Side-chain substitutions in a nanobody against DrrA

A loop tyrosine, flanked by helix-borne phenylalanines, marks the binding site on DrrA, the bacterial daunorubicin/doxorubicin resistance ATP-binding protein. All structures and binding changes described here are computed, not measured. Numbering is sequential along each chain.

Target: MVLQITGLSYRYGDHVAVNSLDLKIETGSFFGFLGPNGAGKTTTIECIAGLKGDWAGEMLMFDQPYAPATNVDDRRRIGLVPQDIALYDDLTAKENLFFFGQLAGLGKVKLRDRVNHALALAGLEERANDRAGQFSGGMKRRLNLAIGQLHEPELLLLDEPTAGVDPQSRSHLFEALKSLNRAGTTIMYTTHYMEEVEKLCDRIAIMNAGNAVAVGTAAELSGLIGDPNANLETVFLELTGHTLRD

Starting nanobody: QVQLQESGGGLVQAGGSLRLSCTTSGLDLSTAILSWFRQAPGEEREFVGAIDWLGGRSDYADSVKGRFTISRDNAKNTFYLQMNSLKTEDTAVYYCAALPLRRSPKSKESGYWGQGTQVTVSS

A model of the two together, with the target as the first chain:
């Protein structure tokens, strides 16, 4: 079990963004986190990543206490690909990768090797010396994925990584993620697009209004509503009374 | 709008100390990577050091490790570069930079730079 979450809760004042969430992510899984905007997905990711520290509940990584907001070594076990692009526009692709690799604690020899791997993963070898500000949204997304995995994290977190991405760049992102997962990287993939989860993920948590309303394989979730042929949009509607588009 | 402004540069003798400040506006320091870079005349911009948003991880270029320290004061929206045991090789324009890692509805850019402040170390 790479990550086990028990009773995770987070509030913005009186607004409950995450409401006693229980979640288990198995090592080597491609885990889907599906729900509409406002369902608590980004808040959950930010708690796991250590960007929010005042949550209630418990997190374990490999059955040990996990405290990312206060423990740097715990934060280094994860990679984060945030929903908003996180790059220095004035630095080249290569310079961005060196900067983030240094921040993640990679030594000089390992850093050089990982930067080369990351450029290949992003499909940016020919553009390595171009400033990131010149890149399309899809190219920036691919670079952010490459950054998130530079230090070979135990768990890679992706927060809606296909937003603003052209179809070819989306296909490249999916191929890169499948390759990382086959090599043993555990992935938590958040989206509100049912088709992405169905294409990529082996287990899925359905989120609505701060709650995990169901967790399982696609087949288990369809069986839960008594329709083995139902797609995930139908499952979401039956469990919540709302469509994913809201 | 995010803005960064360096201050505290100037002339200092070798072996001396100097503290640079980076005053920010429109930015939540508690969710940003905060860094310093420098550029000597005719050279490329060089990484000096960075701290993460929690202050528990810091990394410095080998040329400054043990001599320079980055710190922050979230209440003043300011972060600092403390430079000790200065060498003539440290002469450069110093730039602060910030990379917010949390979504902000008002942010259209992912990384921000100050305008730079000159540090000159005389022998």
């Amino acid at each position: 079990m790479v990550l086990q979450i028990t009773g995770l809760s987070y509030r913005y004042g009186d607004h409950v963004a995450v409401n006693s969430l229980d979640l288990k992510i198995e090592t080597g899984s491609f885990f889907g986190f599906l729900g509409p905007n406002g369902a608590g997905k980004t808040t959950t990711i930010e708690c796991i990543a250590g960007l929010k520290g005042d949550w209630a509940g418990e997190m374990l990584m490999f059955d040990q206490p996990y405290a990312p907001a206060t423990n740097v070594d715990d934060r280094r076990r994860i990679g984060l690909v945030p929903q908003d692009i996180a790059l220095y526009d004035d630095l080249t692709a290569k310079e961005n990768l060196f900067f983030f690799g240094q921040l993640a604690g990679l030594g000089k020899v390992k850093l050089r090797d990982r930067v080369n791997h990351a450029l290949a993963l992003a499909g940016l070898e020919e553009r390595a010396n171009d400033r990131a500000g010149q890149f399309s949204g899809g190219m920036k997304r691919r670079l952010n994925l490459a950054i998130g995995q530079l230090h070979e994290p135990e768990l890679l977190l992706l927060d809606e990584p296909t937003a603003g991405v052209d179809p070819q760049s989306r296909s490249h992102l999916f191929e890169a993620l499948k390759s990382l997962n086959r090599a043993g990287t555990t992935i938590m993939y958040t989206t509100h697009y049912m088709e992405e989860v169905e294409k990529l993920c082996d287990r899925i948590a359905i989120m609505n209004a701060g709650n995990a309303v169901a967790v399982g394989t696609a087949a288990e979730l369809s069986g839960l509503i008594g329709d083995p042929n139902a797609n995930l949009e139908t499952v979401f509607l039956e469990l919540t009374g709302h469509t994913l588009r809201d | 709008q995010v803005q960064l402004q360096e201050s505290g540069g100037g002339l200092v003798q070798a072996g001396g100390s100097l503290r640079l400040s980076c005053t920010t506006s429109g930015l939540d320091l508690s969710t940003a990577i905060l860094s310093w870079f420098r550029q000597a005349p005719g050279e490329e911009r060089e990484f000096v050091g960075a701290i993460d948003w929690l202050g528990g991880r810091s990394d410095y270029a080998d040329s400054v490790k043990g001599r320079f320290t980055i710190s922050r004061d979230n209440a003043k929206n300011t972060f600092y570069l403390q430079m000790n045991s200065l060498k003539t090789e440290d002469t450069a324009v110093y730039y602060c930079a910030a990379l917010p890692l949390r979504r902000s509805p008002k942010s259209k850019e992912s990384g921000y730079w100050g305008q730079g402040t000159q540090v000159t170390v005389s022998s």

Initially, binder Ser35, Leu99 and Trp113 meet that tyrosine, target Tyr88, while binder Ile33 rests on target Phe99, Phe100 and Leu103. Each step modifies the incumbent, the best design so far.

Step 1. The G55L variant is predicted to perform better than the starting design. In CDR2, the glycine has no steady contact, whereas leucine lies against target Arg76 and Ala104 and hydrogen-bonds to Arg76 through its backbone. The added nonpolar surface plausibly helps, although contacts also shift elsewhere. G55L is retained.

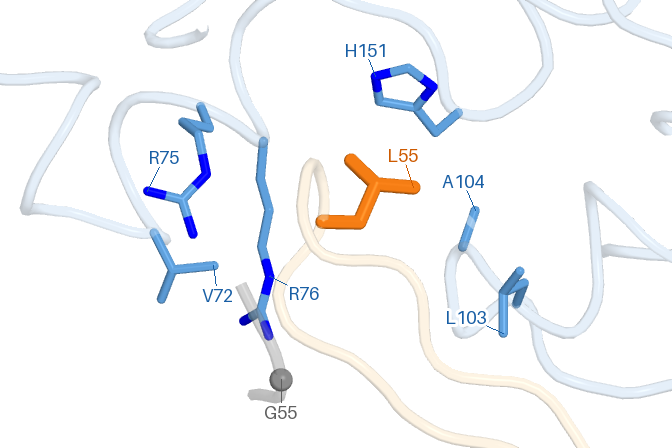
G55L near target Arg76 and Ala104, with the old side chain gray, the new one orange and target residues blue. Here and below, any dashes link polar atoms that lie close in one sampled model; the discussion ignores those that don't recur across predictions.

Step 2. Under S58T, modelled binding is worse. The CDR2 serine only grazes target Leu103, and threonine makes no lasting contact. So small a difference hardly explains the result. Ser58 stays.

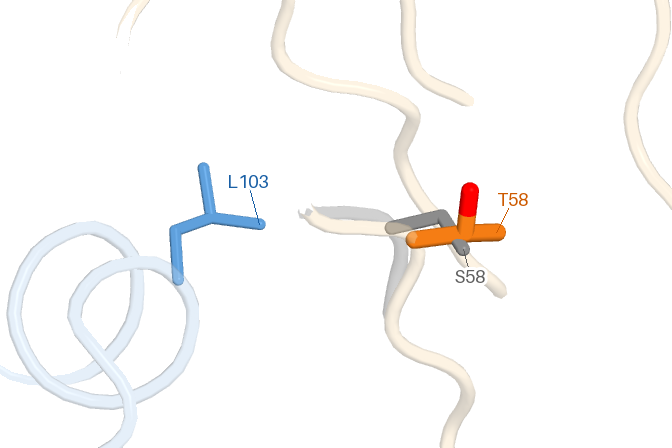
S58T beside target Leu103.

Step 3. G56L presumably makes the binder inferior to the incumbent in predicted affinity. Leucine reaches target Val72 but loses the glycine's backbone hydrogen bond to target Arg76. This part of CDR2 may need a conformation that glycine adopts more easily, and Gly56 is kept.

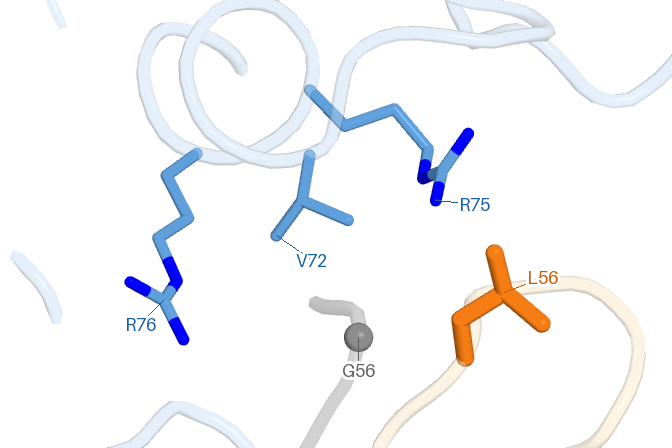
G56L with target Val72, Arg75 and Arg76.

Step 4. With L54Y/S104T, the binder's hold is expected to tighten. Tyr54 preserves the leucine's contacts with target Arg75, adds packing on target Ala49 and Leu51, and hydrogen-bonds to the Ala49 backbone. In CDR3, Thr104 merely brushes target Asp84, to which the serine made a backbone hydrogen bond. The tyrosine is the likelier contributor, but this step cannot separate the two. Both are carried forward.

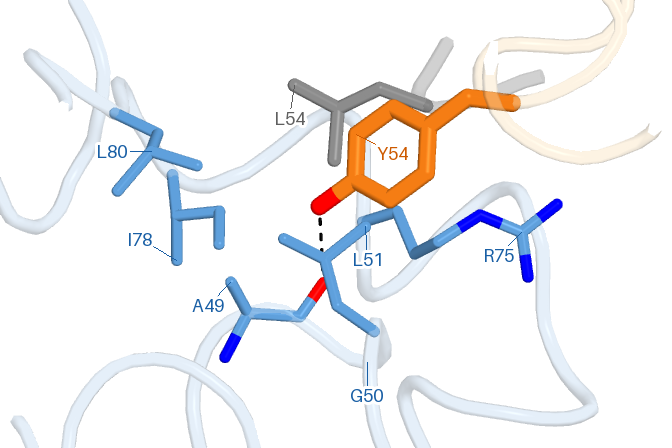
L54Y among target Ala49, Leu51 and Arg75.

Step 5. Carrying S30D/K108R, the binder is predicted to bind more readily. Position 30 in CDR1 has no steady contact before or after. In CDR3, Arg108 gains a backbone-to-backbone hydrogen bond with target Ile85 that the lysine lacks, and binder Arg103 gains a hydrogen bond to target Thr42. The loop may be settling differently, though neither substitution can be credited alone. Both join the incumbent.

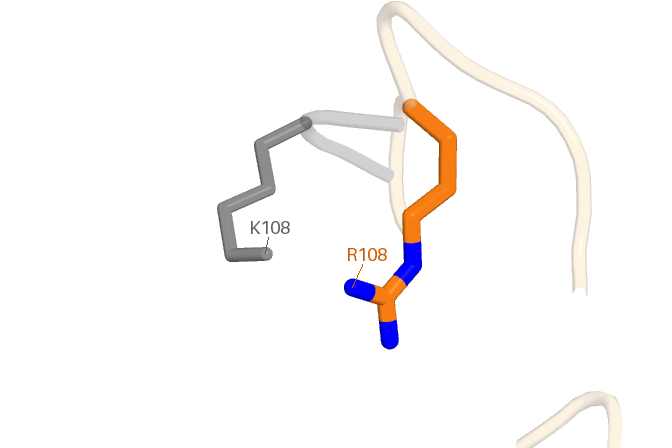
K108R, with no target residue close enough to be drawn.

Step 6. R57T gives much weaker computed binding. Despite the nearby like charge of target Arg76, the CDR2 arginine lies along that residue and target Leu103, Ala104 and Gly105. Threonine reaches only Leu103, packing on it and hydrogen-bonding to its backbone. The long side chain's coverage apparently outweighs any repulsion, and Arg57 remains.

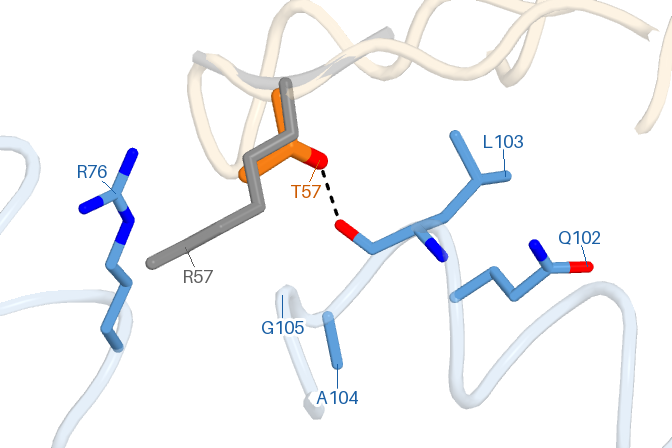
R57T with target Arg76, Leu103, Ala104 and Gly105.

Step 7. The Y54L/E109K variant is predicted to perform worse than the incumbent. Leu54 keeps target Leu51 and Arg75 but loses target Ala49. In CDR3, Glu109 rests on target Ile85 and forms a salt bridge with target Lys140, whereas lysine loses the bridge and scarcely meets Ile85. Either loss could matter, and the pair is discarded.

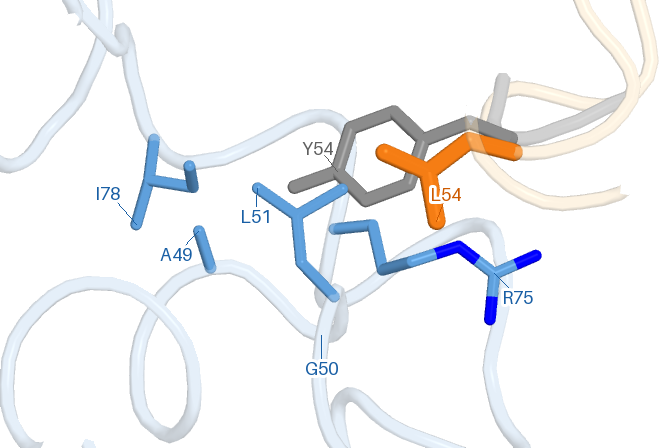
Y54L with target Ala49, Leu51 and Arg75.

Step 8. Under I33F/E109F, modelled binding is far worse. In CDR1, Phe33 keeps the isoleucine's contacts with target Phe100 and Leu103 but not Phe99, perhaps because a rigid ring fits this patch poorly. Phe109 gives up the salt bridge to target Lys140. Their separate costs are unknown, and neither is kept.

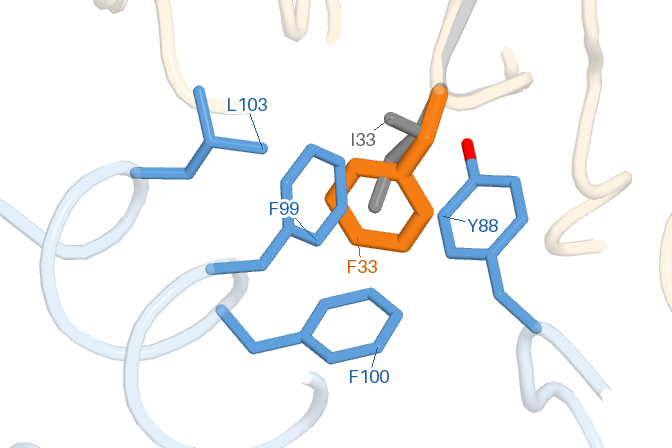
I33F against target Phe99, Phe100 and Leu103.

Step 9. Y54L alone leaves the binder far inferior to the incumbent in predicted affinity. Leucine retains only target Leu51, losing Ala49 and Arg75, and neighboring binder Leu55 lets go of target Arg76. This isolates the value of Tyr54, whose ring and hydroxyl probably help seat CDR2. The tyrosine stays.

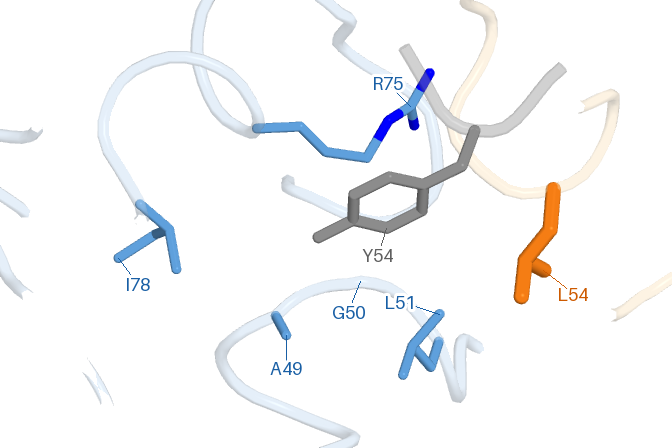
Y54L beside target Ala49, Gly50, Leu51 and Arg75.

Step 10. With D52S, the hold on the target is expected to tighten. Neither side chain at this CDR2 position makes a steady contact, and the aspartate's original salt bridge to target Arg75 has been absent since step 1. Removing an unpaired charge near the interface may help, but the contacts offer no direct explanation. D52S is adopted.

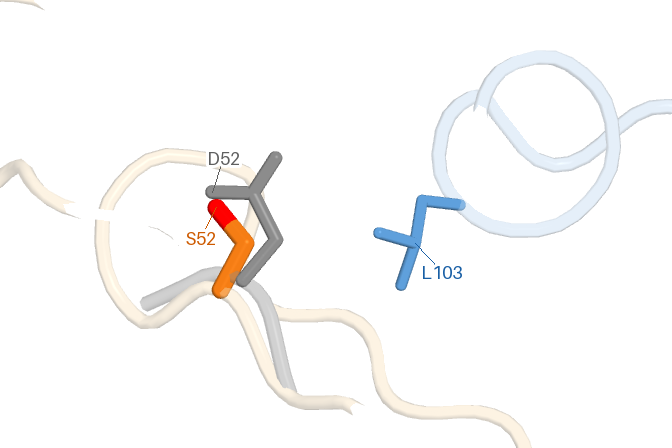
D52S near target Leu103.

Step 11. Carrying Y54L/E109K on this new background, the binder is predicted to bind far less readily. Leu54 again loses the packing and hydrogen bond at target Ala49. Glu109 now only skims target Ile85, Asp89 and Lys140, and lysine skims Ile85 alone. Given step 9, losing the tyrosine could account for much of the decline. The incumbent stands.

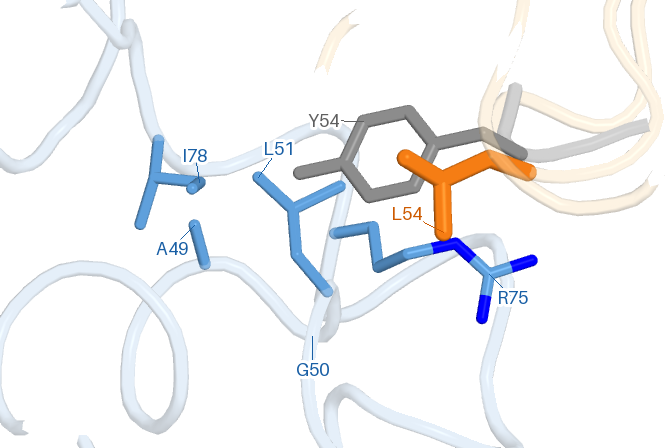
Y54L in the Ser52 background, with target Ala49, Leu51 and Arg75.

Step 12. E109L gives weaker computed binding. Leucine trades the glutamate's faint contacts for packing on target Pro82, Asp84 and Ala86, while binder Phe37 and Ala97 lose target Tyr88. The new packing may come at the expense of the fit around that tyrosine. Glu109 is kept.

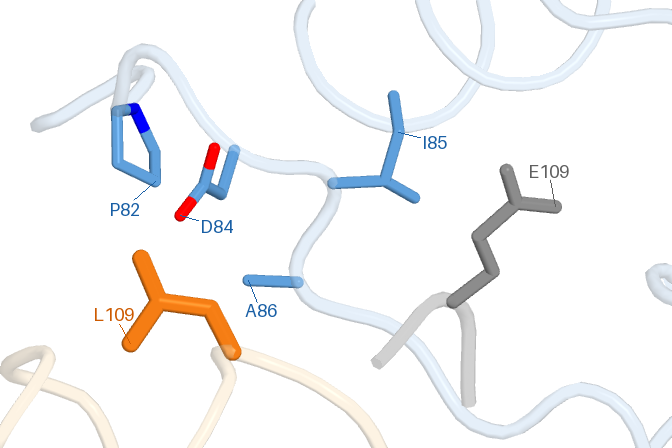
E109L with target Pro82, Asp84, Ile85 and Ala86.

Step 13. The L99W/T104R variant is predicted to perform far worse than the incumbent. In CDR3, Trp99 keeps the leucine's packing on target Ala86, Leu87 and Tyr88 and adds a hydrogen bond to Tyr88, but loses target Phe100. Arg104 retains the backbone hydrogen bond to target Asp84 but not the side-chain bond that threonine makes by this stage. Either larger residue may fit poorly, and both are dropped.

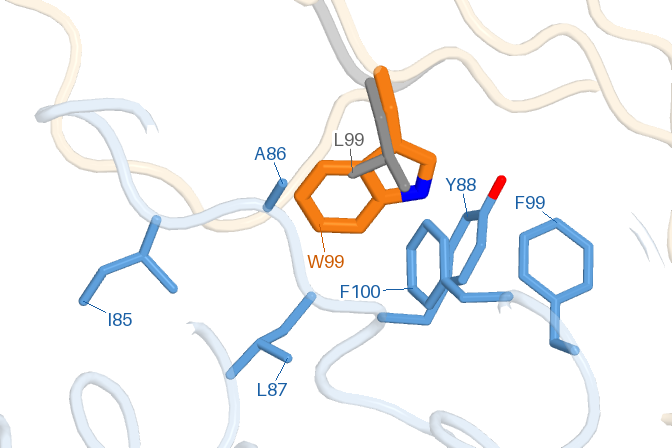
L99W among target Ala86, Leu87, Tyr88 and Phe100.

Step 14. Under S35A/L101I, modelled binding is far worse. In CDR1, alanine touches target Phe99 but cannot supply the serine's hydrogen bond to target Tyr88. In CDR3, Ile101 rests on target Leu51 as leucine does. The missing hydroxyl is the more evident cause, though it is not tested alone. Neither substitution is kept.

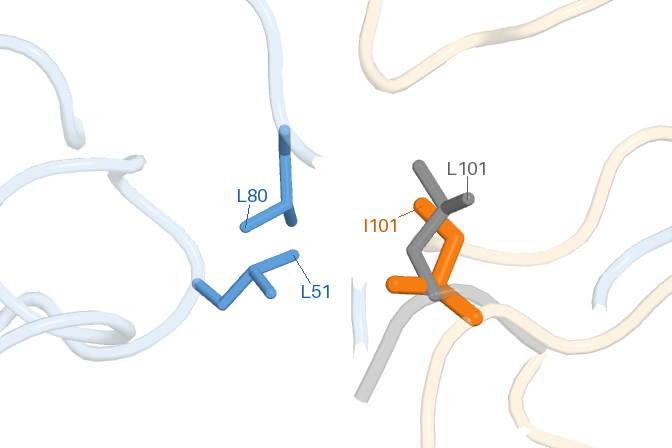
L101I with target Leu51 and Leu80.

Step 15. Y54I/D59Q leaves the binder far inferior to the incumbent in predicted affinity. Ile54 touches target Gly50 and Leu51 and keeps the backbone hydrogen bond to target Arg75, but loses Ala49 and the packing on Arg75. Also in CDR2, Gln59 lies against target Gln102 as aspartate does. The pattern resembles Y54L, though D59Q may contribute, and the pair is rejected.

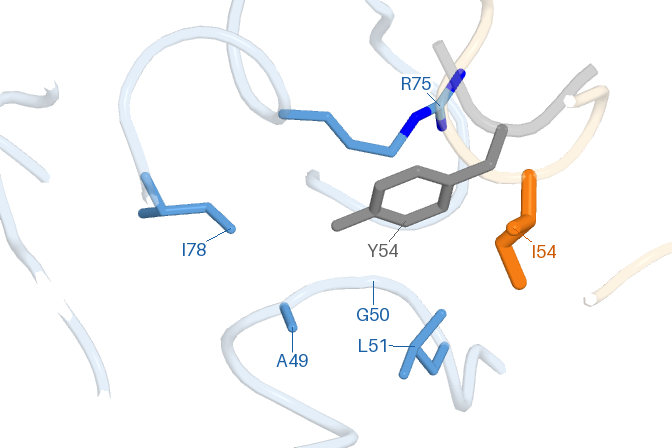
Y54I with target Ala49, Gly50, Leu51 and Arg75.

The best design is that of step 10, carrying S30D/D52S/L54Y/G55L/S104T/K108R. It is predicted to bind far better than the starting nanobody.

Final nanobody: QVQLQESGGGLVQAGGSLRLSCTTSGLDLDTAILSWFRQAPGEEREFVGAISWYLGRSDYADSVKGRFTISRDNAKNTFYLQMNSLKTEDTAVYYCAALPLRRTPKSRESGYWGQGTQVTVSS

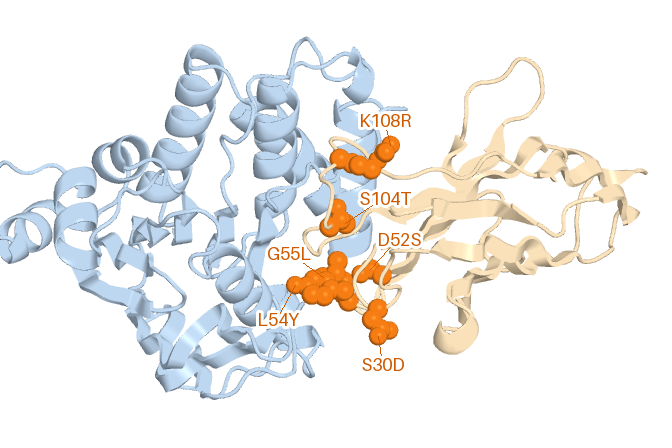
The final complex, with the target pale blue, the binder pale orange and side chains that differ from the start as orange spheres.

The predictions favor a binder that encloses target Tyr88 and covers target Phe99, Phe100 and Leu103. The best design does so with a small hydroxyl at 35, aliphatic residues at 33 and 99, and framework aromatics at 37, 47 and 113. In CDR2, they favor tyrosine at 54 to reach target Ala49, Leu51 and Arg75, followed by leucine at 55, glycine at 56 and a long arginine at 57. Serine is preferred to aspartate at 52 and to threonine at 58.

Polar contacts complete the modelled interface: binder Glu44, Arg45 and Arg103 pair with target Arg131, Asp90 and Asp159, respectively, though none of these binder positions is varied, and binder Thr104 hydrogen-bonds to target Asp84. The predictions argue against an aliphatic residue at 54, leucine at 56 or 109, and threonine at 57. Aromatics at 33 or 99, alanine at 35 and arginine at 104 also look unfavorable, but that evidence comes only from paired substitutions.